The target is dihydroorotate dehydrogenase from Planctomycetota, possibly a single domain of it.

Target sequence: MSVLIVGGDHLGSIPKELDKIGVNDIKHLAGRSNQKMRNSIPESMDFIIVLCDYVNHNLSHKIKEYASLKEIPVVYAKRSWSSIYQKIKDNQCQLKKKGLLFPLN

Starting binder: HPYESFFGYKFEGGNYSPASRFSLGVSLVLLDMALNGDAEGAMEFAQEHREELMQEFEEDPELADDREFLRDIMMNFAEDDEVEDFFNQ

Modelled complex:
């Protein structure tokens, strides 16, 4: 399962925790990222996480427009694993309707 | 064409899509190409539209946020000096 994470300057343990729930293809768009997407695996994004406490409104607004055009679901969370996990869990029915299944307890 | 929905009026006979500005439409196409691993195609597409983009940015200071977004997207798939050259011709 593939995710685009938008916002934050670093992700800490978030990629490791996402891997545990079946999200193992992670791209990060931080607005001033030092990591390039040149070697990205050519896969469609299954969903987007916007880190609303670490993103400017210009970037967030334009990513929302991209997601709308691509019909990709967006999850809004704080930059913490507990917030991301809770928001995925809270939106699990909507994500499941898009064909996204998470191994949550 | 897979990118026509990003441009609105310029692709659909004068009606804008949700990406109602040309510069935003270009930026969203570049983002999509980069996310699919096509950095070379993304640079070619950006260069193809460069003259029109720079003219719009020069003529309309309200596009400053769109210009910043385009730069940020290009920084994700091109070398820093390539991006600088694109904007500073």
């Amino acid at each position: 399962m593939s995710v685009l994470i938008v916002g934050g300057d670093h992700l800490g343990s978030i990629p490791k925790e996402l891997d545990k729930i079946g999200v193992n293809d992670i791209k990060h768009l931080a607005g001033r990222s030092n990591q390039k997407m040149r070697n990205s695996i050519p896969e469609s994004m299954d969903f987007i996480i916007v880190l609303c406490d670490y993103v400017n409104h210009n970037l967030s607004h334009k990513i929302k427009e991209y997601a709308s055009l691509k019909e990709i679901p967006v999850v809004y969370a704080k930059r913490s694993w507990s917030s991301i996990y809770q928001k995925i869990k809270d939106n699990q029915c909507q994500l499941k309707k898009k064909g996204l299944l998470f191994p949550l307890n | 064409h897979p990118y026509e929905s990003f441009f609105g009026y310029k692709f659909e006979g004068g009606n804008y899509s949700p990406a109602s500005r040309f510069s935003l439409g270009v930026s969203l196409v570049l983002l999509d190409m980069a996310l699919n691993g096509d950095a070379e195609g993304a640079m070619e597409f950006a260069q193809e539209h460069r003259e029109e983009l720079m003219q719009e940015f020069e003529e309309d200071p309200e596009l400053a946020d769109d210009r910043e977004f385009l730069r940020d997207i290009m920084m994700n798939f091109a070398e820093d000096d390539e991006v600088e050259d694109f904007f500073n011709q």

Every structure and binding outcome here is a computer prediction, and none has been measured.

Problem: What does D66Q, in the binder's fourth helix, do to the starting design?

Solution: Computed binding goes down sharply. The binder's Asp66 forms a salt bridge with the target's Lys62, which neutral glutamine cannot do, and the variant finds no reliable placement. The starting design remains the running best.

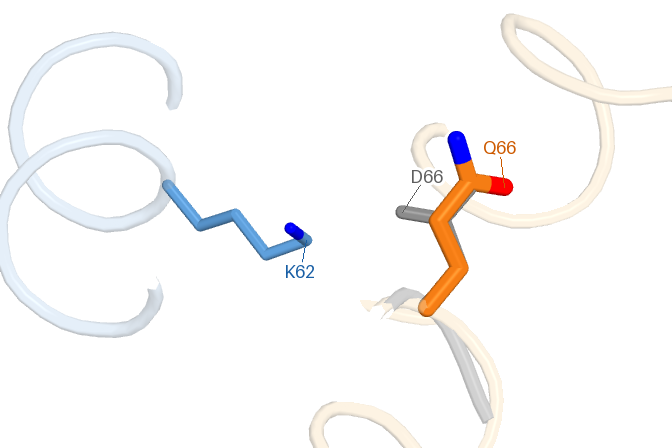
D66Q overlaid on the earlier pose near Lys62, with the old side chain in gray, the new one in orange and target residues in blue. Dashes in these pictures mark polar contacts in a single prediction; only those that persist from model to model count as bonds in the text.

Problem: How does the smaller serine of D66S fare at the same position?

Solution: It is predicted to be very harmful, again leaving the binding arrangement uncertain. Both replacements are polar but uncharged, suggesting that this design relies on a negative charge opposite the target's Lys62.

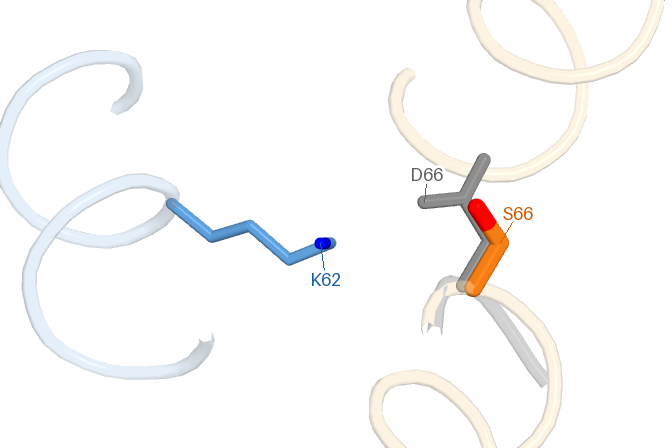
D66S overlaid on the earlier pose, with the target's Lys62.

Problem: What happens with A34H, in the binder's second helix?

Solution: The modelled interaction gets much weaker. The binder's Ala34 only grazes the target's Met37 and Ser40, and with histidine no dependable complex emerges. There may be too little room for a ring.

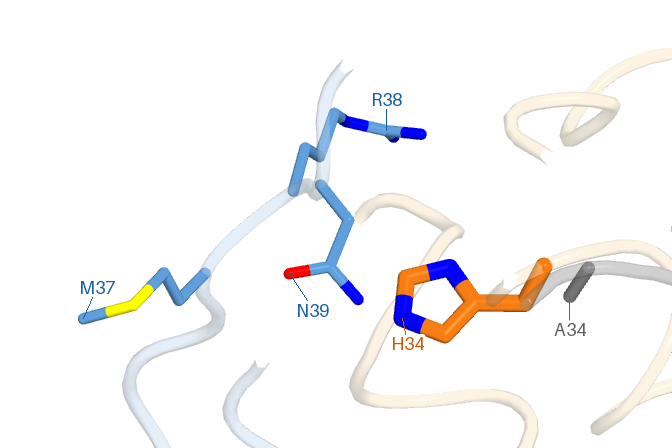
A34H with the target's Met37, Arg38 and Asn39.

Problem: What comes of L31F, one turn earlier in that helix?

Solution: The change is computed to be highly unfavorable. The binder's Leu31 rests against the target's Tyr66, whereas the phenylalanine variant has no clear docking position. Both side chains are hydrophobic, so size or shape probably matters.

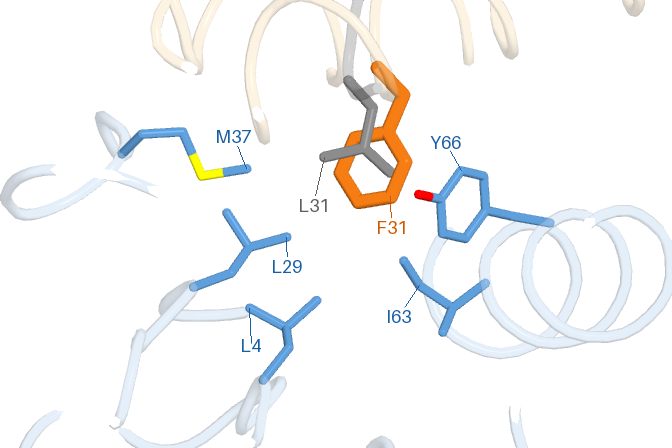
L31F with the target's Leu4, Leu29, Met37, Ile63 and Tyr66.

Problem: How does L28V, which shortens a side chain on the same helix, affect the design?

Solution: Computed binding drops steeply, and the complex becomes uncertain. The binder's Leu28 also lies against the target's Tyr66. Valine may fall short of that ring, and it is less suited to a helix.

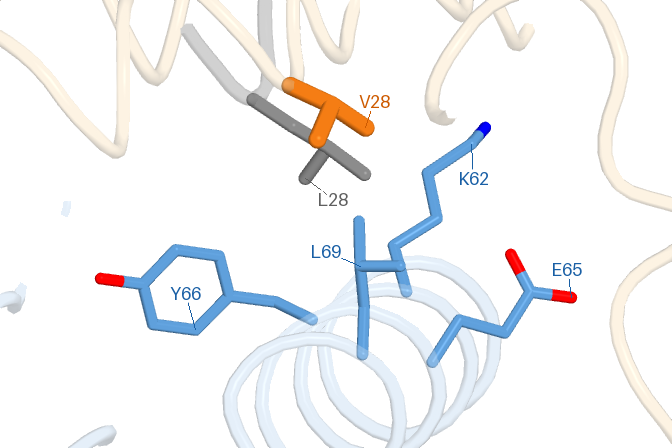
L28V with the target's Lys62, Glu65, Tyr66 and Leu69.

Problem: What is the effect of S20A, which removes a hydroxyl from the binder's second helix?

Solution: The modelled interaction gets much stronger, and this variant becomes the running best. Neither serine nor alanine touches the target consistently. Elsewhere, the binder's Phe11 now presses against the target's Glu65 and Leu69, and the backbone of binder Glu12 hydrogen-bonds to that Glu65. Alanine favors helices and may help position the preceding loop, an indirect effect.

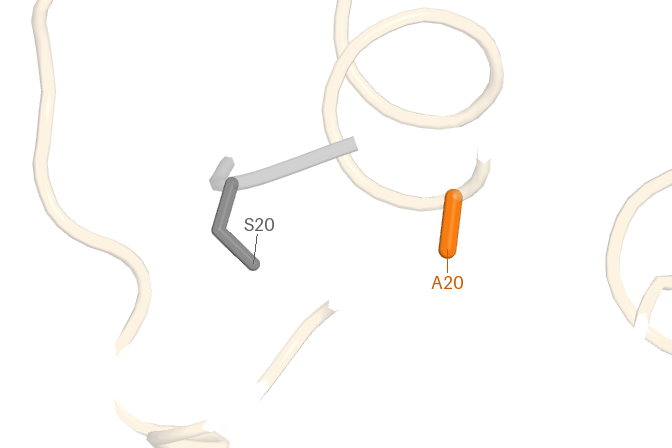
S20A with the old binder overlaid on the new pose and no target residue close enough to draw.

Problem: With Ala20 in place, what does E12D do in the binder's loop?

Solution: It is predicted to be very harmful. The backbone hydrogen bond to the target's Glu65 gives way to a close approach of two negative charges. The binder's Phe11 also leaves that glutamate, and its Phe6 leaves the target's Tyr66 and Leu69. Repulsion from the shorter acid plausibly displaces the loop.

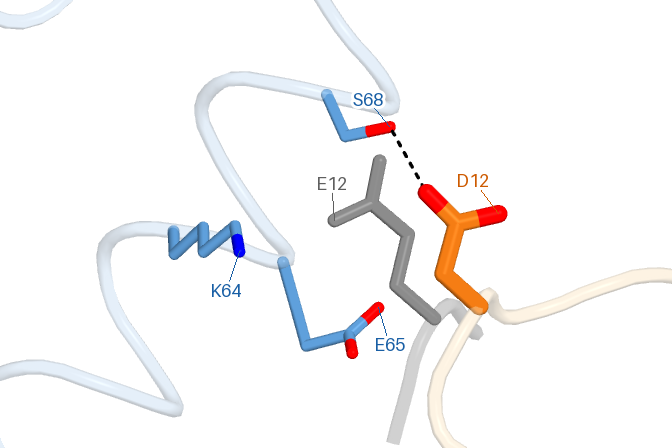
E12D with the target's Lys64, Glu65 and Ser68.

Problem: What follows when E68K reverses a charge in the binder's fourth helix?

Solution: Computed binding goes down a long way. The binder's Glu68 has no lasting target contact, and lysine merely brushes the target's Gly31. Some packing appears elsewhere, but hydrogen bonds are lost from binder Tyr16 to target Glu65 and from binder Asp65 to target Asn58. A positive charge may be unwelcome near the target's Arg32.

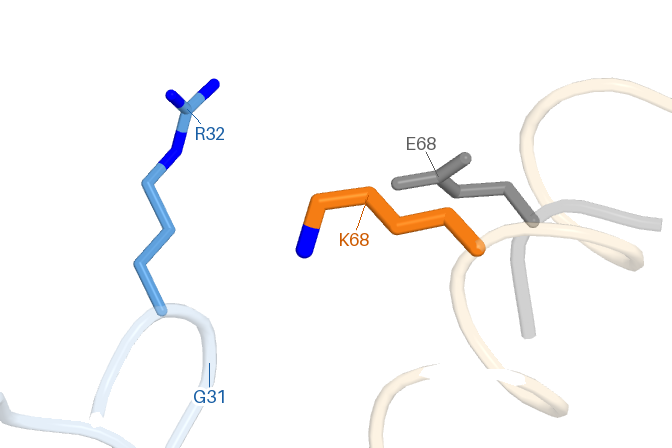
E68K with the target's Gly31 and Arg32.

Problem: How does the design respond to F69N, next along that helix?

Solution: This step is computed to be strongly unfavorable, with no trustworthy bound arrangement. The binder's Phe69 lies against the target's Leu59 and Lys62, and small, polar asparagine probably cannot replace that nonpolar surface.

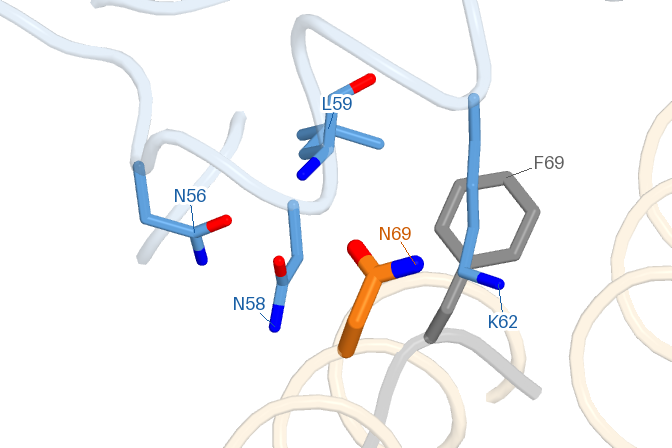
F69N with the target's Asn56, Asn58, Leu59 and Lys62.

Problem: What does D32F, an aromatic ring for an acid in the binder's second helix, produce?

Solution: The modelled interaction gets far weaker, and the binder has no settled placement. Its Asp32 both packs against and hydrogen-bonds to the target's Tyr66, and forms a salt bridge with target Lys70. Phenylalanine can supply neither polar bond, which likely explains the loss.

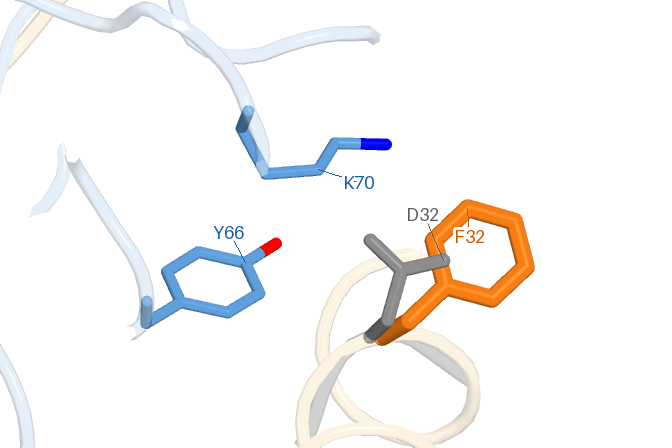
D32F overlaid on the earlier pose, with the target's Tyr66 and Lys70.

Problem: What about F69W, which puts a larger ring system in the binder's fourth helix?

Solution: It is predicted to be very harmful, and the docking is again uncertain. Since asparagine and tryptophan both fare poorly, the surface at the target's Leu59 and Lys62 seems to need a nonpolar partner of about phenylalanine's size.

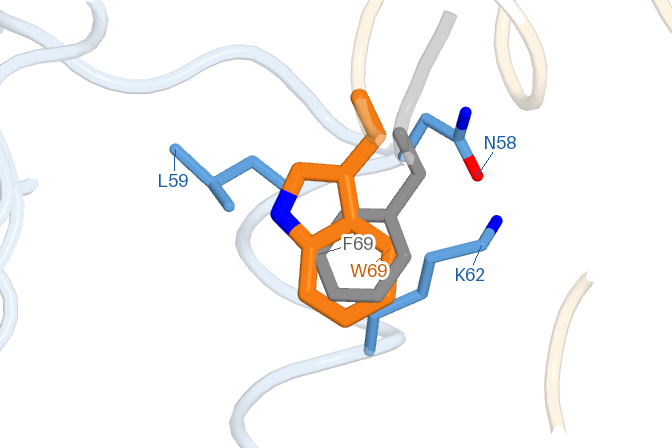
F69W with the target's Asn58, Leu59 and Lys62.

Problem: What results from I73F, a turn further along?

Solution: Computed binding falls substantially. Phenylalanine touches the target's Leu29 just as isoleucine does, and the binder's second helix gains contacts with target Lys62 and Ile63. However, binder Phe11 loses target Glu65 and Leu69, and binder Leu35 loses target Lys27. The extra bulk may shift the whole binder.

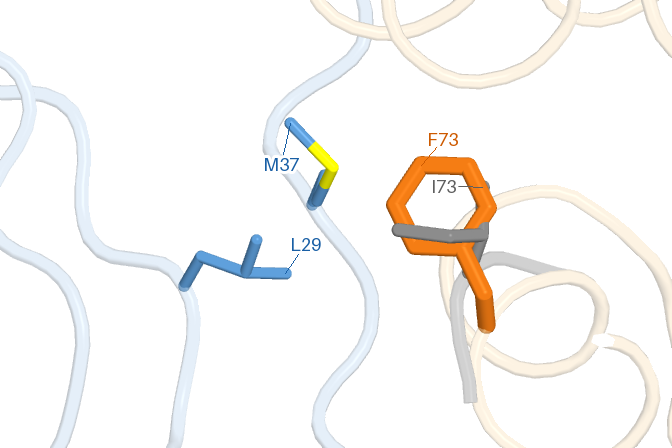
I73F with the target's Leu29 and Met37.

Problem: How does A78F, in the loop after the binder's fourth helix, turn out?

Solution: Computed binding goes up, and the running best now carries S20A/A78F. The backbone hydrogen bond to the target's Lys36 persists. Binder Asn76 gains a hydrogen bond to the backbone of target Ala30, and binder Phe77 meets target Met37, although binder Phe6, Leu28 and Leu35 each give up a contact. The ring may help by seating its neighbors differently.

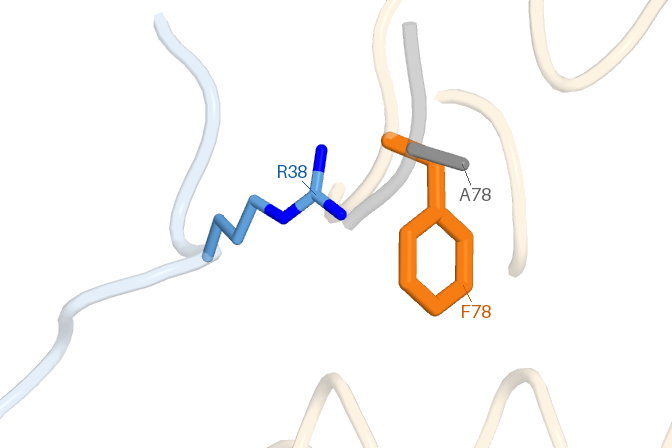
A78F with the target's Arg38.

Problem: What does L30V do in the second helix of this running best?

Solution: It is predicted to be harmless, but brings no clear gain and is not kept. Neither leucine nor valine engages the target steadily, which probably explains the tolerance.

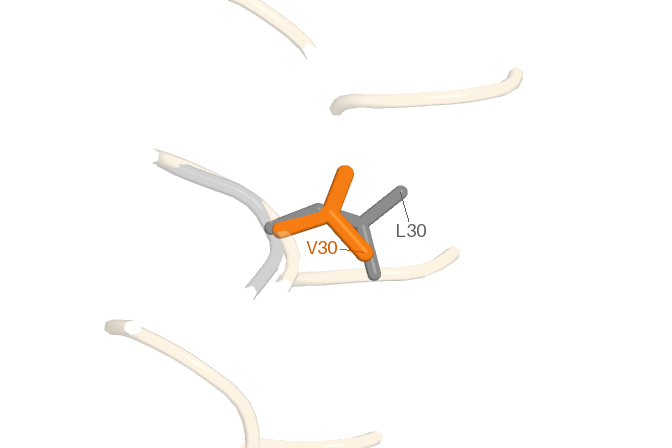
L30V, with no target residue near enough to show.

Problem: What is the consequence of E56Y, in the binder's third helix?

Solution: Computed binding stays about level, so the running best stands. Neither side chain has a regular partner on the target. A salt bridge appears between binder Glu40 and target Arg38, without evident benefit.

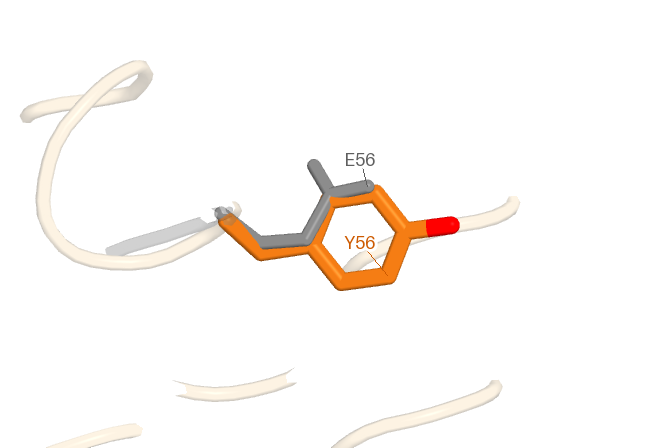
E56Y, with no target residue within drawing distance.

Problem: How does E68D, a shorter acid in the binder's fourth helix, compare?

Solution: The modelled interaction is essentially unchanged, and the change is not adopted. The binder's Glu68 now skims the target's Asn56 and Asn58, while aspartate skims only Asn58. Taken with the lysine result, this suggests that charge matters more than length here.

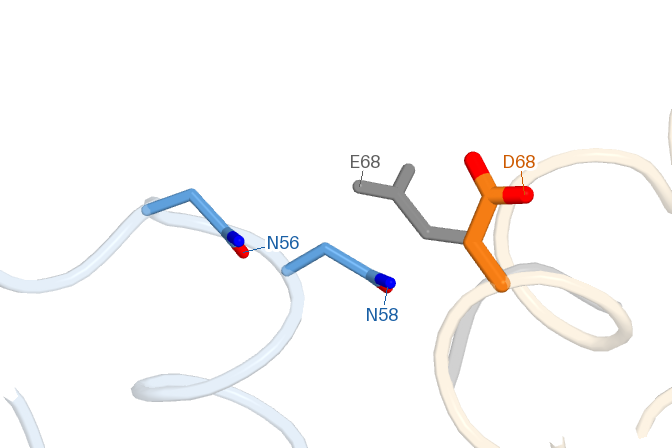
E68D with the target's Asn56 and Asn58.

Problem: What happens when F78L swaps the ring in the binder's loop for a branched side chain?

Solution: The change is computed to be highly unfavorable. The backbone hydrogen bond to the target's Lys36 fades to a faint touch. Far away, binder Phe6 loses target Leu69, and binder Tyr9 loses its hydrogen bond and packing with target Ser68. Alanine and phenylalanine both support the bond to Lys36, so the contacts do not explain why leucine disrupts it.

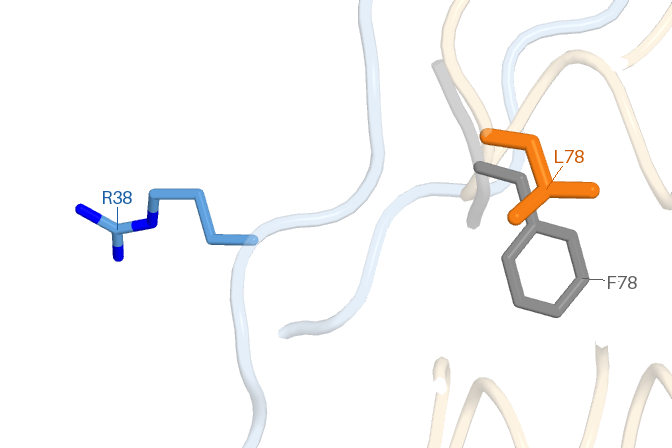
F78L with the target's Arg38.

The best design overall is S20A/A78F, with a confidently modelled interface and predicted binding far above that of the start.

Final binder: HPYESFFGYKFEGGNYSPAARFSLGVSLVLLDMALNGDAEGAMEFAQEHREELMQEFEEDPELADDREFLRDIMMNFFEDDEVEDFFNQ

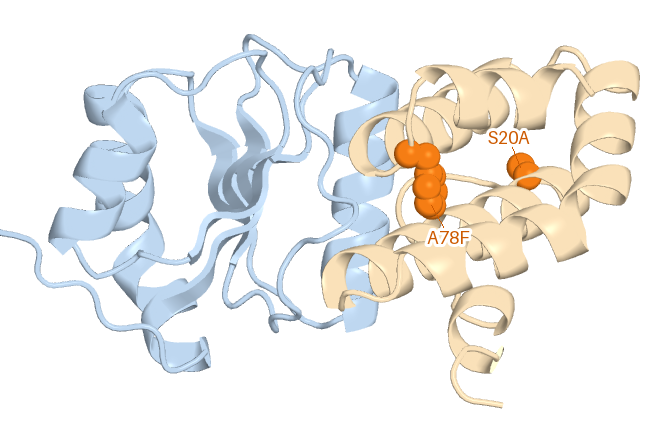
The whole final complex, with the target in pale blue, the binder in pale orange and the side chains that differ from the start as orange spheres.

The predictions favor a closely fitted grip on the target helix running from Asn58 to Lys70. The target's Tyr66 wants leucines at binder positions 28 and 31, plus aspartate at 32, which also pairs with target Lys70. The target's Leu59 and Lys62 suit phenylalanine at binder position 69. The binder's first loop adds Tyr9, Phe11, Glu12 and Tyr16 against the target's His61, Glu65, Ser68 and Leu69, apparently helped by alanine at 20.

On the other side, the predictions favor isoleucine at binder position 73 against target Leu29, backbone hydrogen bonds to target Lys36 and Met37, and phenylalanine at binder position 78. The binder's Asp80 and Glu82 pair with the target's Lys36 and Arg38, though neither acid is tested by a change. Binder Asp66 is also worth keeping, although its salt bridge is absent from the final model.

In the binder, the predictions argue against extra bulk at 31, 34, 69 and 73, smaller side chains at 28 and 69, and removing the acid at 32 or 66. They also disfavor aspartate at 12, lysine at 68 and leucine at 78. Positions 30 and 56, which make no steady contact with the target, tolerate the changes tried.